# Substitutions in a minibinder against a CopZ zinc binding domain-containing protein

The target is a bacterial CopZ zinc binding domain-containing protein.

Target sequence: MTTPCECSPTESATCGLNTPRRQTVSCPVCGASGKRVGLQTVKALVSISLRQVQGSSFWFCRSQHCPVVYFAADNGQTLTVDQIRERVYQKEPERPDVLVCYCFQYRVGDIQQASPEARAAVIADIKAGIAADQCACDVRNPQGSCCLGNVQQVAKQVKLT

Starting binder: GYEEKADRFLEEQGYSEEEKREARFWMYYGIRRWRKLERKNPGKSRKELWRQLKRFFGRPFLEIFPEAKEFLARILQ

Predicted complex (target, then binder):
């Protein structure tokens, strides 16, 4: 089931049958498009028995007001906020005590409430850790990817008035 | 290669088939991280690469399955 469709590259425009379209996978609860996430992320982040993780192809639901964190494209399994060992930034992005950088343990408040100099220092520290290959976002961040964009989003939202 | 060594290590442990499947998943994950470190750091010694990888042992992901840590400690140094 790993090779859904074949296209002959030698041929012609009949390769129009060819290009399997990238499928969007929608959250079964809220309908929003999910983001692909590795099985290592799901297994590292669930708080339930790993035997209960039965899907093999998972997607991350980013919707703030949806309780689903992961949903499996292959068997319909959903994993909700109460089955994840971390509070998920995307579900509570305004809460100062929630982590926005899981690898280096920075909370939303560590950025919102920092002086401009301290905020720049936090971002520099995260960048330095990434450059030193000290980040393991694929097993520490519920989204399965780098936190830097989320950190920068929080920094942008700090009121300048 | 490393995967064959991992499979032999698992057969020696007396785990159930379910335990072996989960341990293999994390051992193969550790092998992928090691290969990434080798690729990104040509010319670095195995001791230095191991030191870099050991930083992850104090992180939750490798602490979840100590089999990956034990295996890597035995065969990558």
């Amino acid at each position: 089931m790993t090779t859904p469709c074949e296209c002959s590259p030698t041929e012609s425009a009949t390769c129009g049958l060819n290009t399997p379209r990238r499928q969007t996978v929608s959250c079964p609860v809220c309908g929003a498009s999910g983001k692909r996430v590795g099985l290592q992320t799901v297994k590292a982040l669930v708080s339930i028995s790993l035997r209960q993780v039965q899907g093999s192809s998972f997607w991350f639901c980013r919707s703030q007001h949806c309780p689903v964190v992961y949903f499996a494209a292959d068997n319909g399994q959903t994993l909700t906020v109460d089955q994840i060992r971390e509070r998920v930034y995307q579900k509570e992005p305004e809460r100062p005590d929630v982590l926005v950088c899981y690898c280096f343990q920075y909370r939303v408040g560590d950025i919102q409430q920092a002086s401009p100099e301290a905020r720049a220092a936090v971002i520099a520290d995260i960048k330095a850790g990434i450059a030193a290959d000290q980040c393991a976002c694929d097993v520490r961040n519920p989204q399965g990817s780098c936190c830097l964009g989320n950190v920068q989003q929080v920094a942008k939202q700090v009121k300048l008035t | 290669g490393y995967e064959e060594k991992a499979d032999r290590f698992l057969e020696e442990q007396g785990y159930s088939e379910e335990e072996k499947r989960e341990a293999r998943f994390w051992m193969y994950y550790g092998i992928r991280r090691w290969r990434k470190l080798e690729r990104k750091n040509p010319g670095k010694s195995r001791k230095e690469l191991w030191r870099q990888l050991k930083r992850f042992f104090g992180r939750p992901f490798l602490e979840i399955f100590p089999e990956a840590k034990e295996f890597l400690a035995r065969i990558l140094q």

All structures here are predicted, and each outcome comes from comparing computed interfaces rather than from a measurement.

## Around the loop between helices 3 and 4

Round 1 makes Pro60Gln/Leu76Phe in the starting binder, and the modelled interface is essentially unchanged. In helix 4, Pro60 rests against target Arg140, whereas Gln60 hydrogen bonds to the backbone of target Val46 and touches Leu50 and Arg85. Position 76, in helix 5, has no stable target contact with either side chain. The pair brings no net benefit, so the starting design remains the incumbent, the best design so far and the basis for the next round.

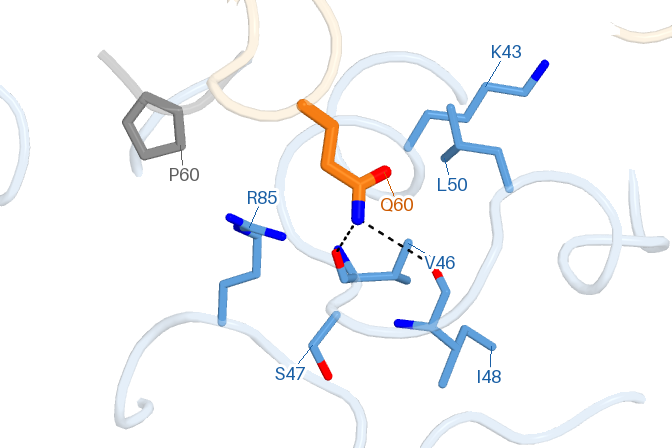
Pro60Gln near target Val46, Leu50 and Arg85, with the old side chain gray, the new one orange and target residues blue. Each close-up shows one of several predicted models, with close polar atoms joined by dashes; the text counts only contacts that most of the models share.

Round 2 tries Gly58Ser, and the modelled interface improves. The loop glycine has no lasting contact, while serine sits against target Ala44, and binder Lys40 gains a salt bridge to target Asp133. A small side chain plausibly fills a gap beside the alanine without crowding it. Ser58 is carried forward.

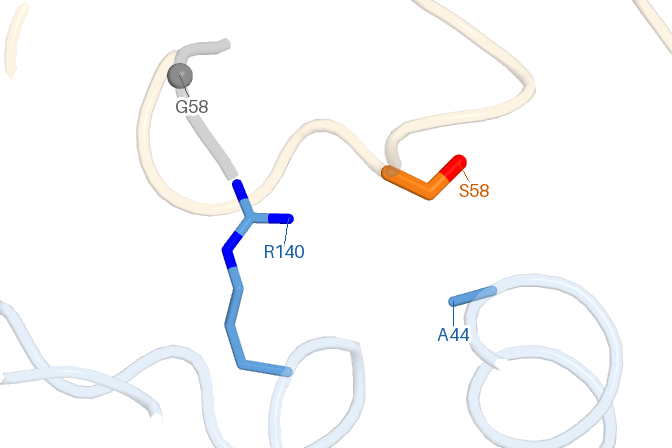
Gly58Ser beside target Ala44 and Arg140.

With Phe56Glu in round 3, the modelled interface deteriorates sharply. Phe56, in helix 3, lies against target Cys135 and Ala136, and the glutamate variant cannot be placed reliably on the target. The likely problem is a carboxylate on a largely nonpolar patch, with target Asp133 and Asp138 nearby to repel it. Phe56 stays.

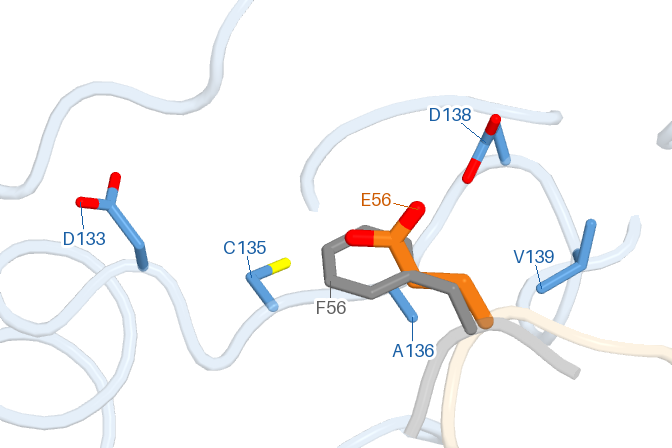
Phe56Glu overlaid on the incumbent's pose, near target Cys135, Ala136 and Asp138.

Round 4 puts Phe56Leu at the same site, and the modelled interface again deteriorates greatly. No dependable binding arrangement emerges, although leucine is hydrophobic and uncharged. This suggests that target Cys135 and Ala136 need the reach or flat face of the ring as well as its nonpolar character. The incumbent stands.

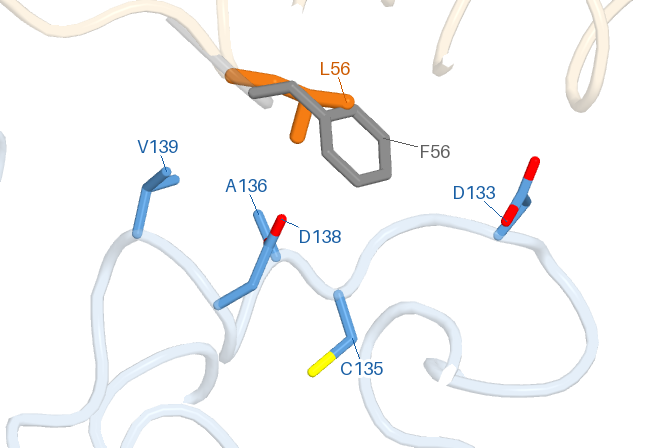
Phe56Leu with target Cys135, Ala136 and Val139.

## The contact faces of helices 2 and 3

Round 5 reverses a charge in helix 2 with Glu22Lys, causing a large deterioration in the modelled interface. Glu22 forms a salt bridge with target Lys43 and touches Leu50, but with lysine the binder's placement becomes uncertain. Turning an attractive pair into neighboring positive charges probably explains this, and Glu22 is retained.

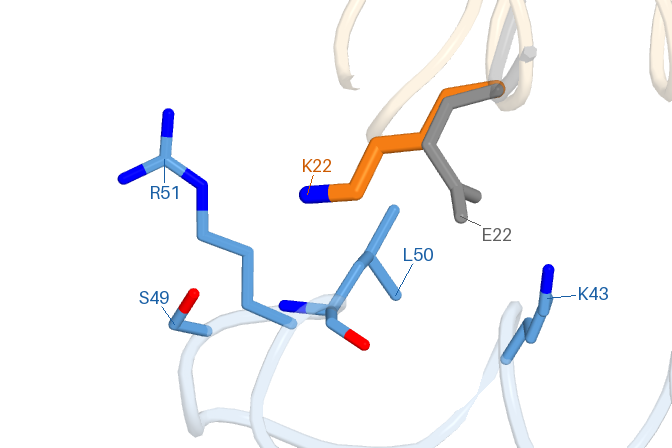
Glu22Lys superimposed on the incumbent's pose, near target Lys43, Leu50 and Arg51.

In round 6, Arg55Glu makes the modelled interface deteriorate severely. Arg55, in helix 3, lies along target Gln134 and makes a backbone hydrogen bond to target Arg140, while Glu55 only grazes Gln134. The binder shifts: its Arg33 gains a hydrogen bond to the backbone of target Cys135, but its Ser58 and Pro60 both leave target Ala44. The arginine seems to help seat the adjoining loop, and it stays.

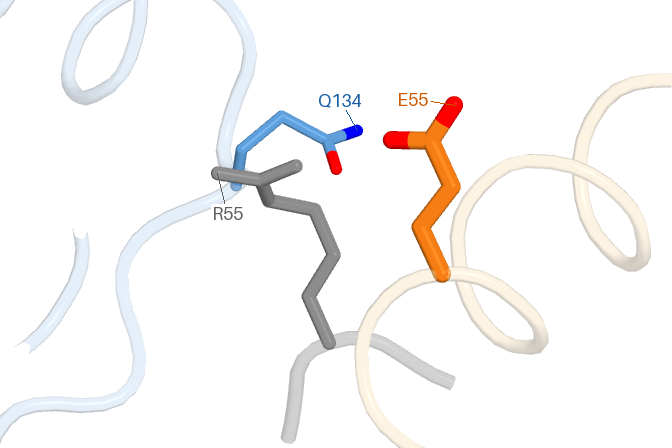
Arg55Glu next to target Gln134.

Round 7 combines Tyr29Lys/Ser58Trp, and the modelled interface deteriorates markedly. In the incumbent, Tyr29 of helix 2 contacts target Gln40 and Val139 and hydrogen bonds to Asp138, while binder Ser58 meets target Ala44. The variant has no convincing docked position. Losing the tyrosine, forcing a bulky indole into the loop, or both could be responsible, and neither substitution is kept.

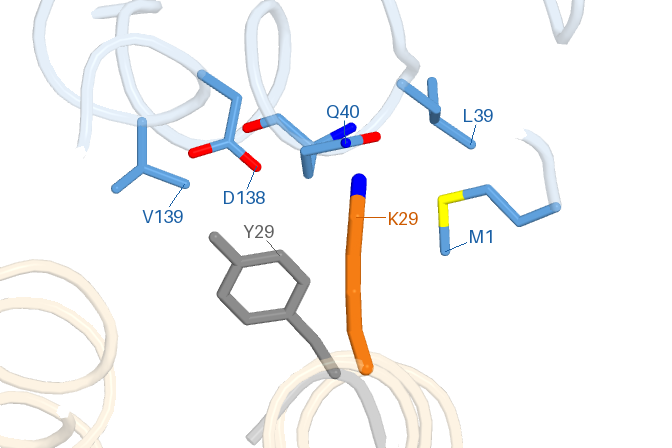
Tyr29Lys laid onto the incumbent's pose, with target Gln40, Asp138 and Val139.

Glu22Ile follows in round 8, with a steep deterioration of the modelled interface. Isoleucine could in principle suit target Leu50, but it cannot replace the salt bridge to target Lys43, and the prediction settles on no reliable pose. Repulsion alone therefore seems insufficient to explain this position's sensitivity, since a neutral replacement also fails. The incumbent is unchanged.

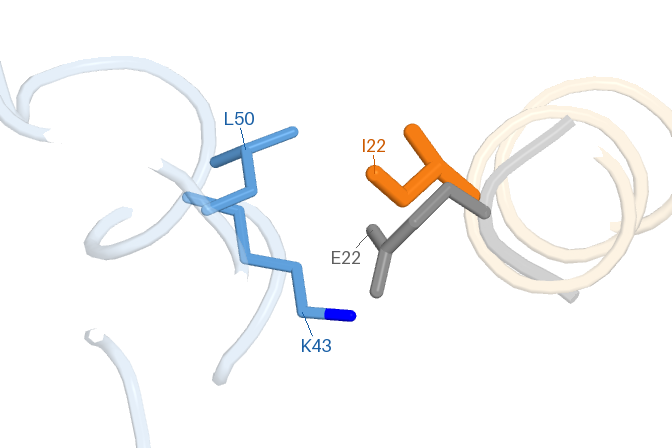
Glu22Ile overlaid on the incumbent's pose, beside target Lys43 and Leu50.

Round 9 tests Arg55Ser, and the modelled interface deteriorates substantially. Serine preserves the backbone hydrogen bond to target Arg140 but gives up the packing against target Gln134. A new hydrogen bond from binder Gln52 to the backbone of target Asp133 does not compensate. Together with round 6, this points to the long arginine side chain as important in its own right, and Arg55 remains.

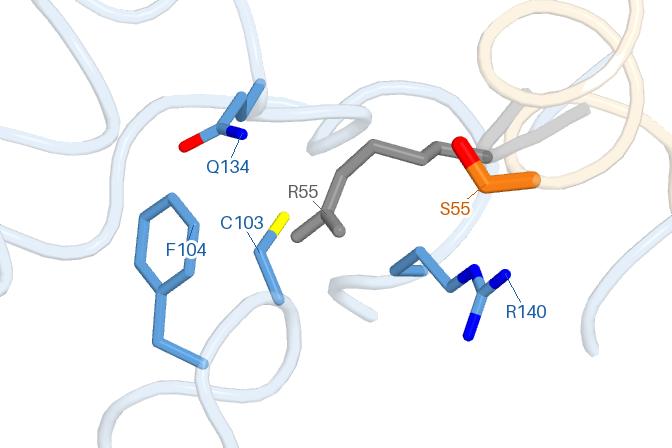
Arg55Ser among target Cys103, Phe104, Gln134 and Arg140.

## Helix 2 and the loop leading into it

Round 10 introduces Gly14Pro, which improves the modelled interface. Neither residue makes a persistent contact with the target, so contacts do not explain the gain. Proline restricts the backbone and may steady the loop ahead of helix 2, though that is conjecture. Pro14 joins the incumbent.

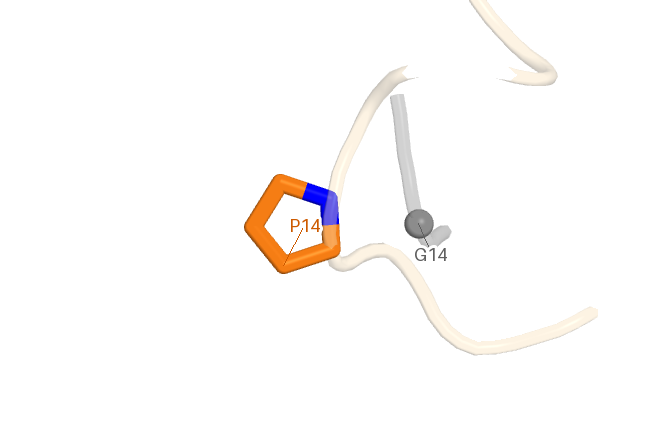
Gly14Pro in a binder loop, with no target residue close enough to draw.

Under Trp26Val, in round 11, the modelled interface deteriorates heavily. Trp26 spreads from helix 2 across target Gln40, Lys43 and Ala44, and the valine variant finds no well-defined position. A short, branched side chain presumably cannot cover the same surface, and valine is also a relatively poor helix former. Trp26 is kept.

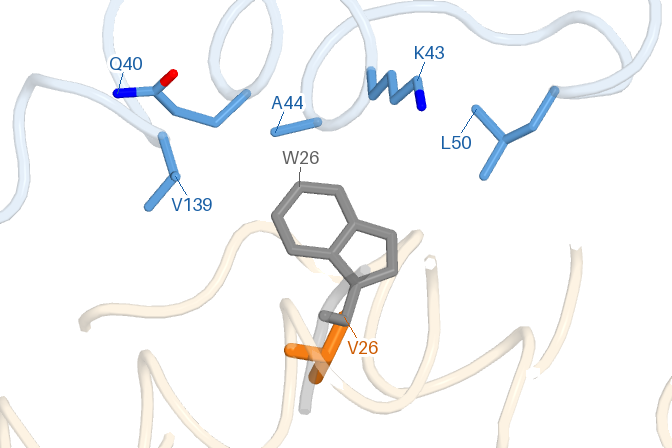
Trp26Val facing target Gln40, Lys43 and Ala44.

## Opposite target Asp133 and Asp138

Round 12 makes Gln52Leu in helix 3, and the modelled interface improves. Glutamine only brushes target Ala132 and Asp133, and leucine is similarly peripheral, adding a light touch on Gln134. The clearer changes are elsewhere, as binder Leu37 now packs against target Asp133 and binder Asn41 hydrogen bonds to it. The benefit may thus be indirect, with leucine helping the end of helix 2 settle against the target. This variant becomes the incumbent.

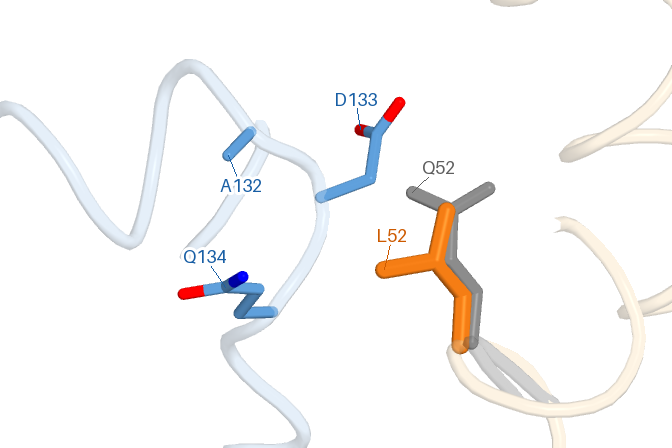
Gln52Leu near target Ala132, Asp133 and Gln134.

Arg33Val, in round 13, brings a major deterioration of the modelled interface. Arg33 reaches from helix 2 to form a salt bridge with target Asp138, whereas valine holds no stable contact. The binder moves, separating its Tyr29 from packing against target Asp138 and its Phe56 from target Cys135, and its Phe57 loses a backbone hydrogen bond to target Arg140. The salt bridge appears to keep neighboring contacts aligned, and Arg33 stays.

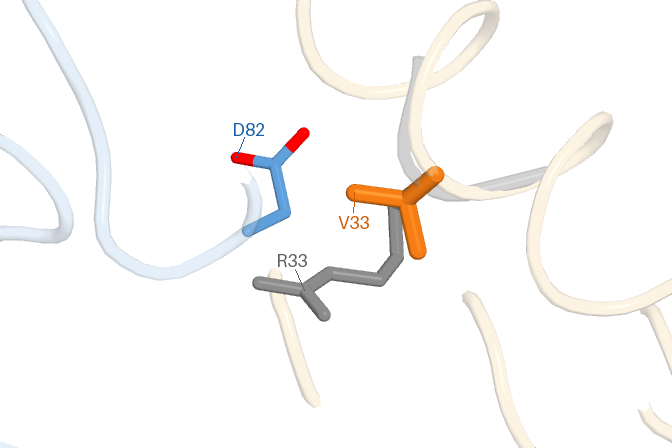
Arg33Val in the variant's pose, with target Asp82.

## The acidic start of helix 2

Round 14 tries Glu18Lys, and the modelled interface deteriorates strongly. Glu18 lies against target Arg51 in a salt bridge, while Lys18 has no consistent partner. In the shifted pose, binder Lys36, Leu37 and Lys40 pick up contacts along target Ala132 to Gln134, but binder Phe25 loses target Leu39 and Lys43, and binder Trp26 also loses Lys43. The charge pair probably pins this end of the helix so that the aromatic rings stay seated. Glu18 is retained.

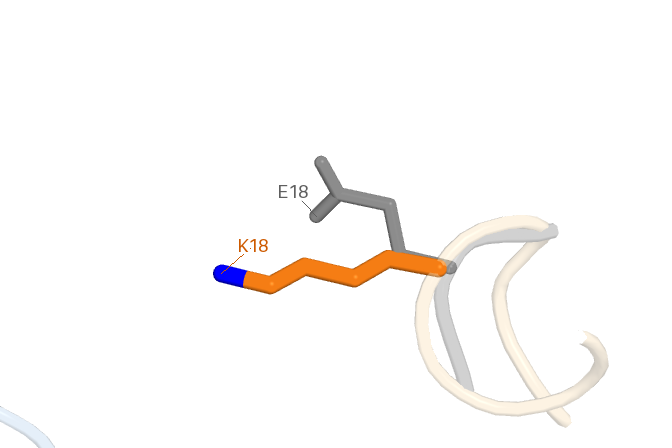
Glu18Lys in the variant's pose, with no target residue near enough to show.

In round 15 the substitution is Glu22Gln, and the modelled interface deteriorates by a wide margin. Glutamine touches target Leu50 but lacks the salt bridge to target Lys43. Binder Leu52 gains packing against target Gln134, while binder Glu18 loses its packing against target Arg51 and binder Asn41 its hydrogen bond to target Asp133. Because glutamine nearly matches glutamate in shape, the negative charge is the likeliest requirement, which also fits the lysine and isoleucine results. The incumbent keeps Glu22.

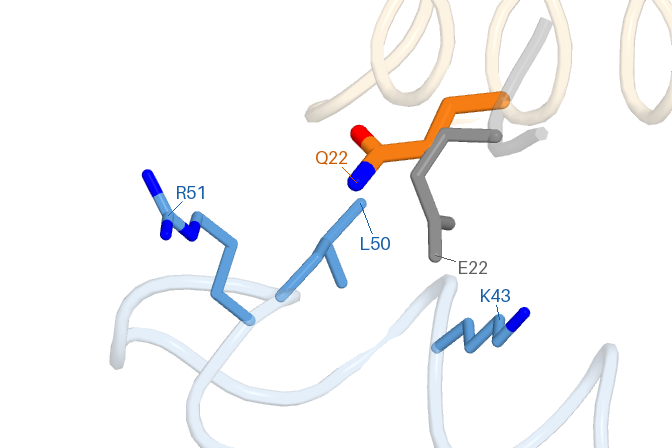
Glu22Gln with target Lys43, Leu50 and Arg51.

## Helix 3 and its flanking loops

Round 16 makes Ser58Met, and the modelled interface deteriorates sharply. Methionine keeps the contact with target Ala44 and extends to Val139 and Arg140, and binder Arg59 gains a hydrogen bond to the backbone of target Val46. However, binder Phe56 comes away from target Cys135, and the backbone hydrogen bond from binder Phe57 to target Arg140 disappears. The extra bulk seems to displace more valuable interactions, a reading compatible with the tryptophan in round 7. Ser58 stays.

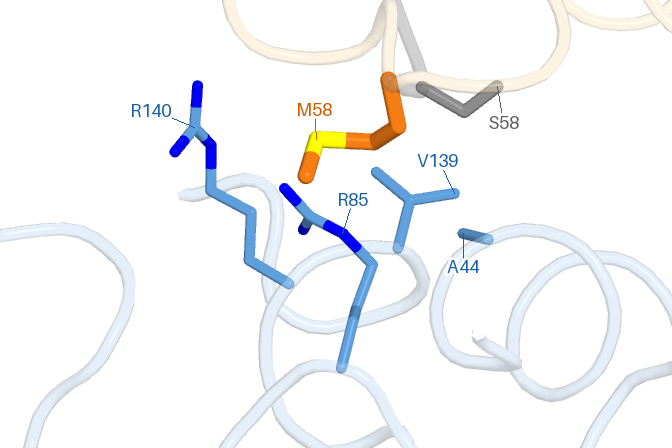
Ser58Met among target Ala44, Arg85, Val139 and Arg140.

Round 17 pairs Asn41His/Lys54Glu, and the modelled interface improves. In the loop after helix 2, histidine preserves asparagine's hydrogen bond to target Asp133 and adds packing against it, and binder Lys40 now packs there too. Position 54, in helix 3, has no sustained target contact before or after. The closer fit around Asp133 is a plausible cause, but neither substitution is tested alone, so the credit cannot be divided. Both are carried forward.

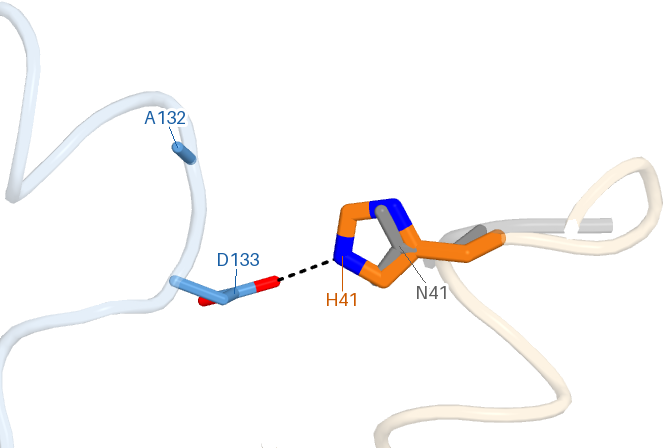
Asn41His beside target Ala132 and Asp133.

## What the target wants from a binder

The best design overall carries Gly14Pro/Asn41His/Gln52Leu/Lys54Glu/Gly58Ser. Its modelled interface is greatly improved over the start and is predicted with confidence.

Final binder: GYEEKADRFLEEQPYSEEEKREARFWMYYGIRRWRKLERKHPGKSRKELWRLLERFFSRPFLEIFPEAKEFLARILQ

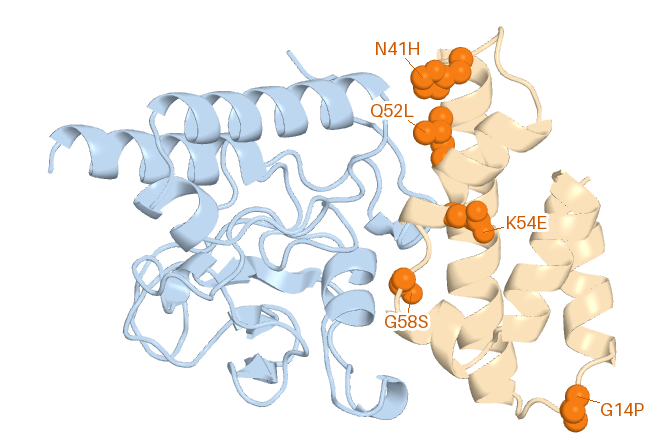
The whole final complex, with the target pale blue, the binder pale orange and side chains that differ from the start as orange spheres.

The predictions favor an aromatic center held in place by complementary charges. On helix 2, binder Phe25, Trp26 and Tyr29 together cover target Leu39, Gln40, Lys43, Ala44 and Val139, while binder Phe56 covers target Cys135 and Ala136. The case for large rings is strongest at positions 26 and 56, since Phe25 is never varied and Tyr29 changes only in a pair.

Around that center, the models favor glutamates at binder positions 18 and 22, facing target Arg51 and Lys43, and arginines at 33 and 55, meeting target Asp138 and Gln134. Position 58 does best with a small side chain, serine, against target Ala44. At the edge, the favored design gathers binder Leu37, Lys40 and His41 around target Asp133.

For predicted binding, the changes to avoid are neutralizing or reversing the charges at 18, 22, 33 and 55, shrinking the central aromatics, and adding bulk at 58. The computed gains come from modest changes in loops and at the rim that leave the central contacts intact.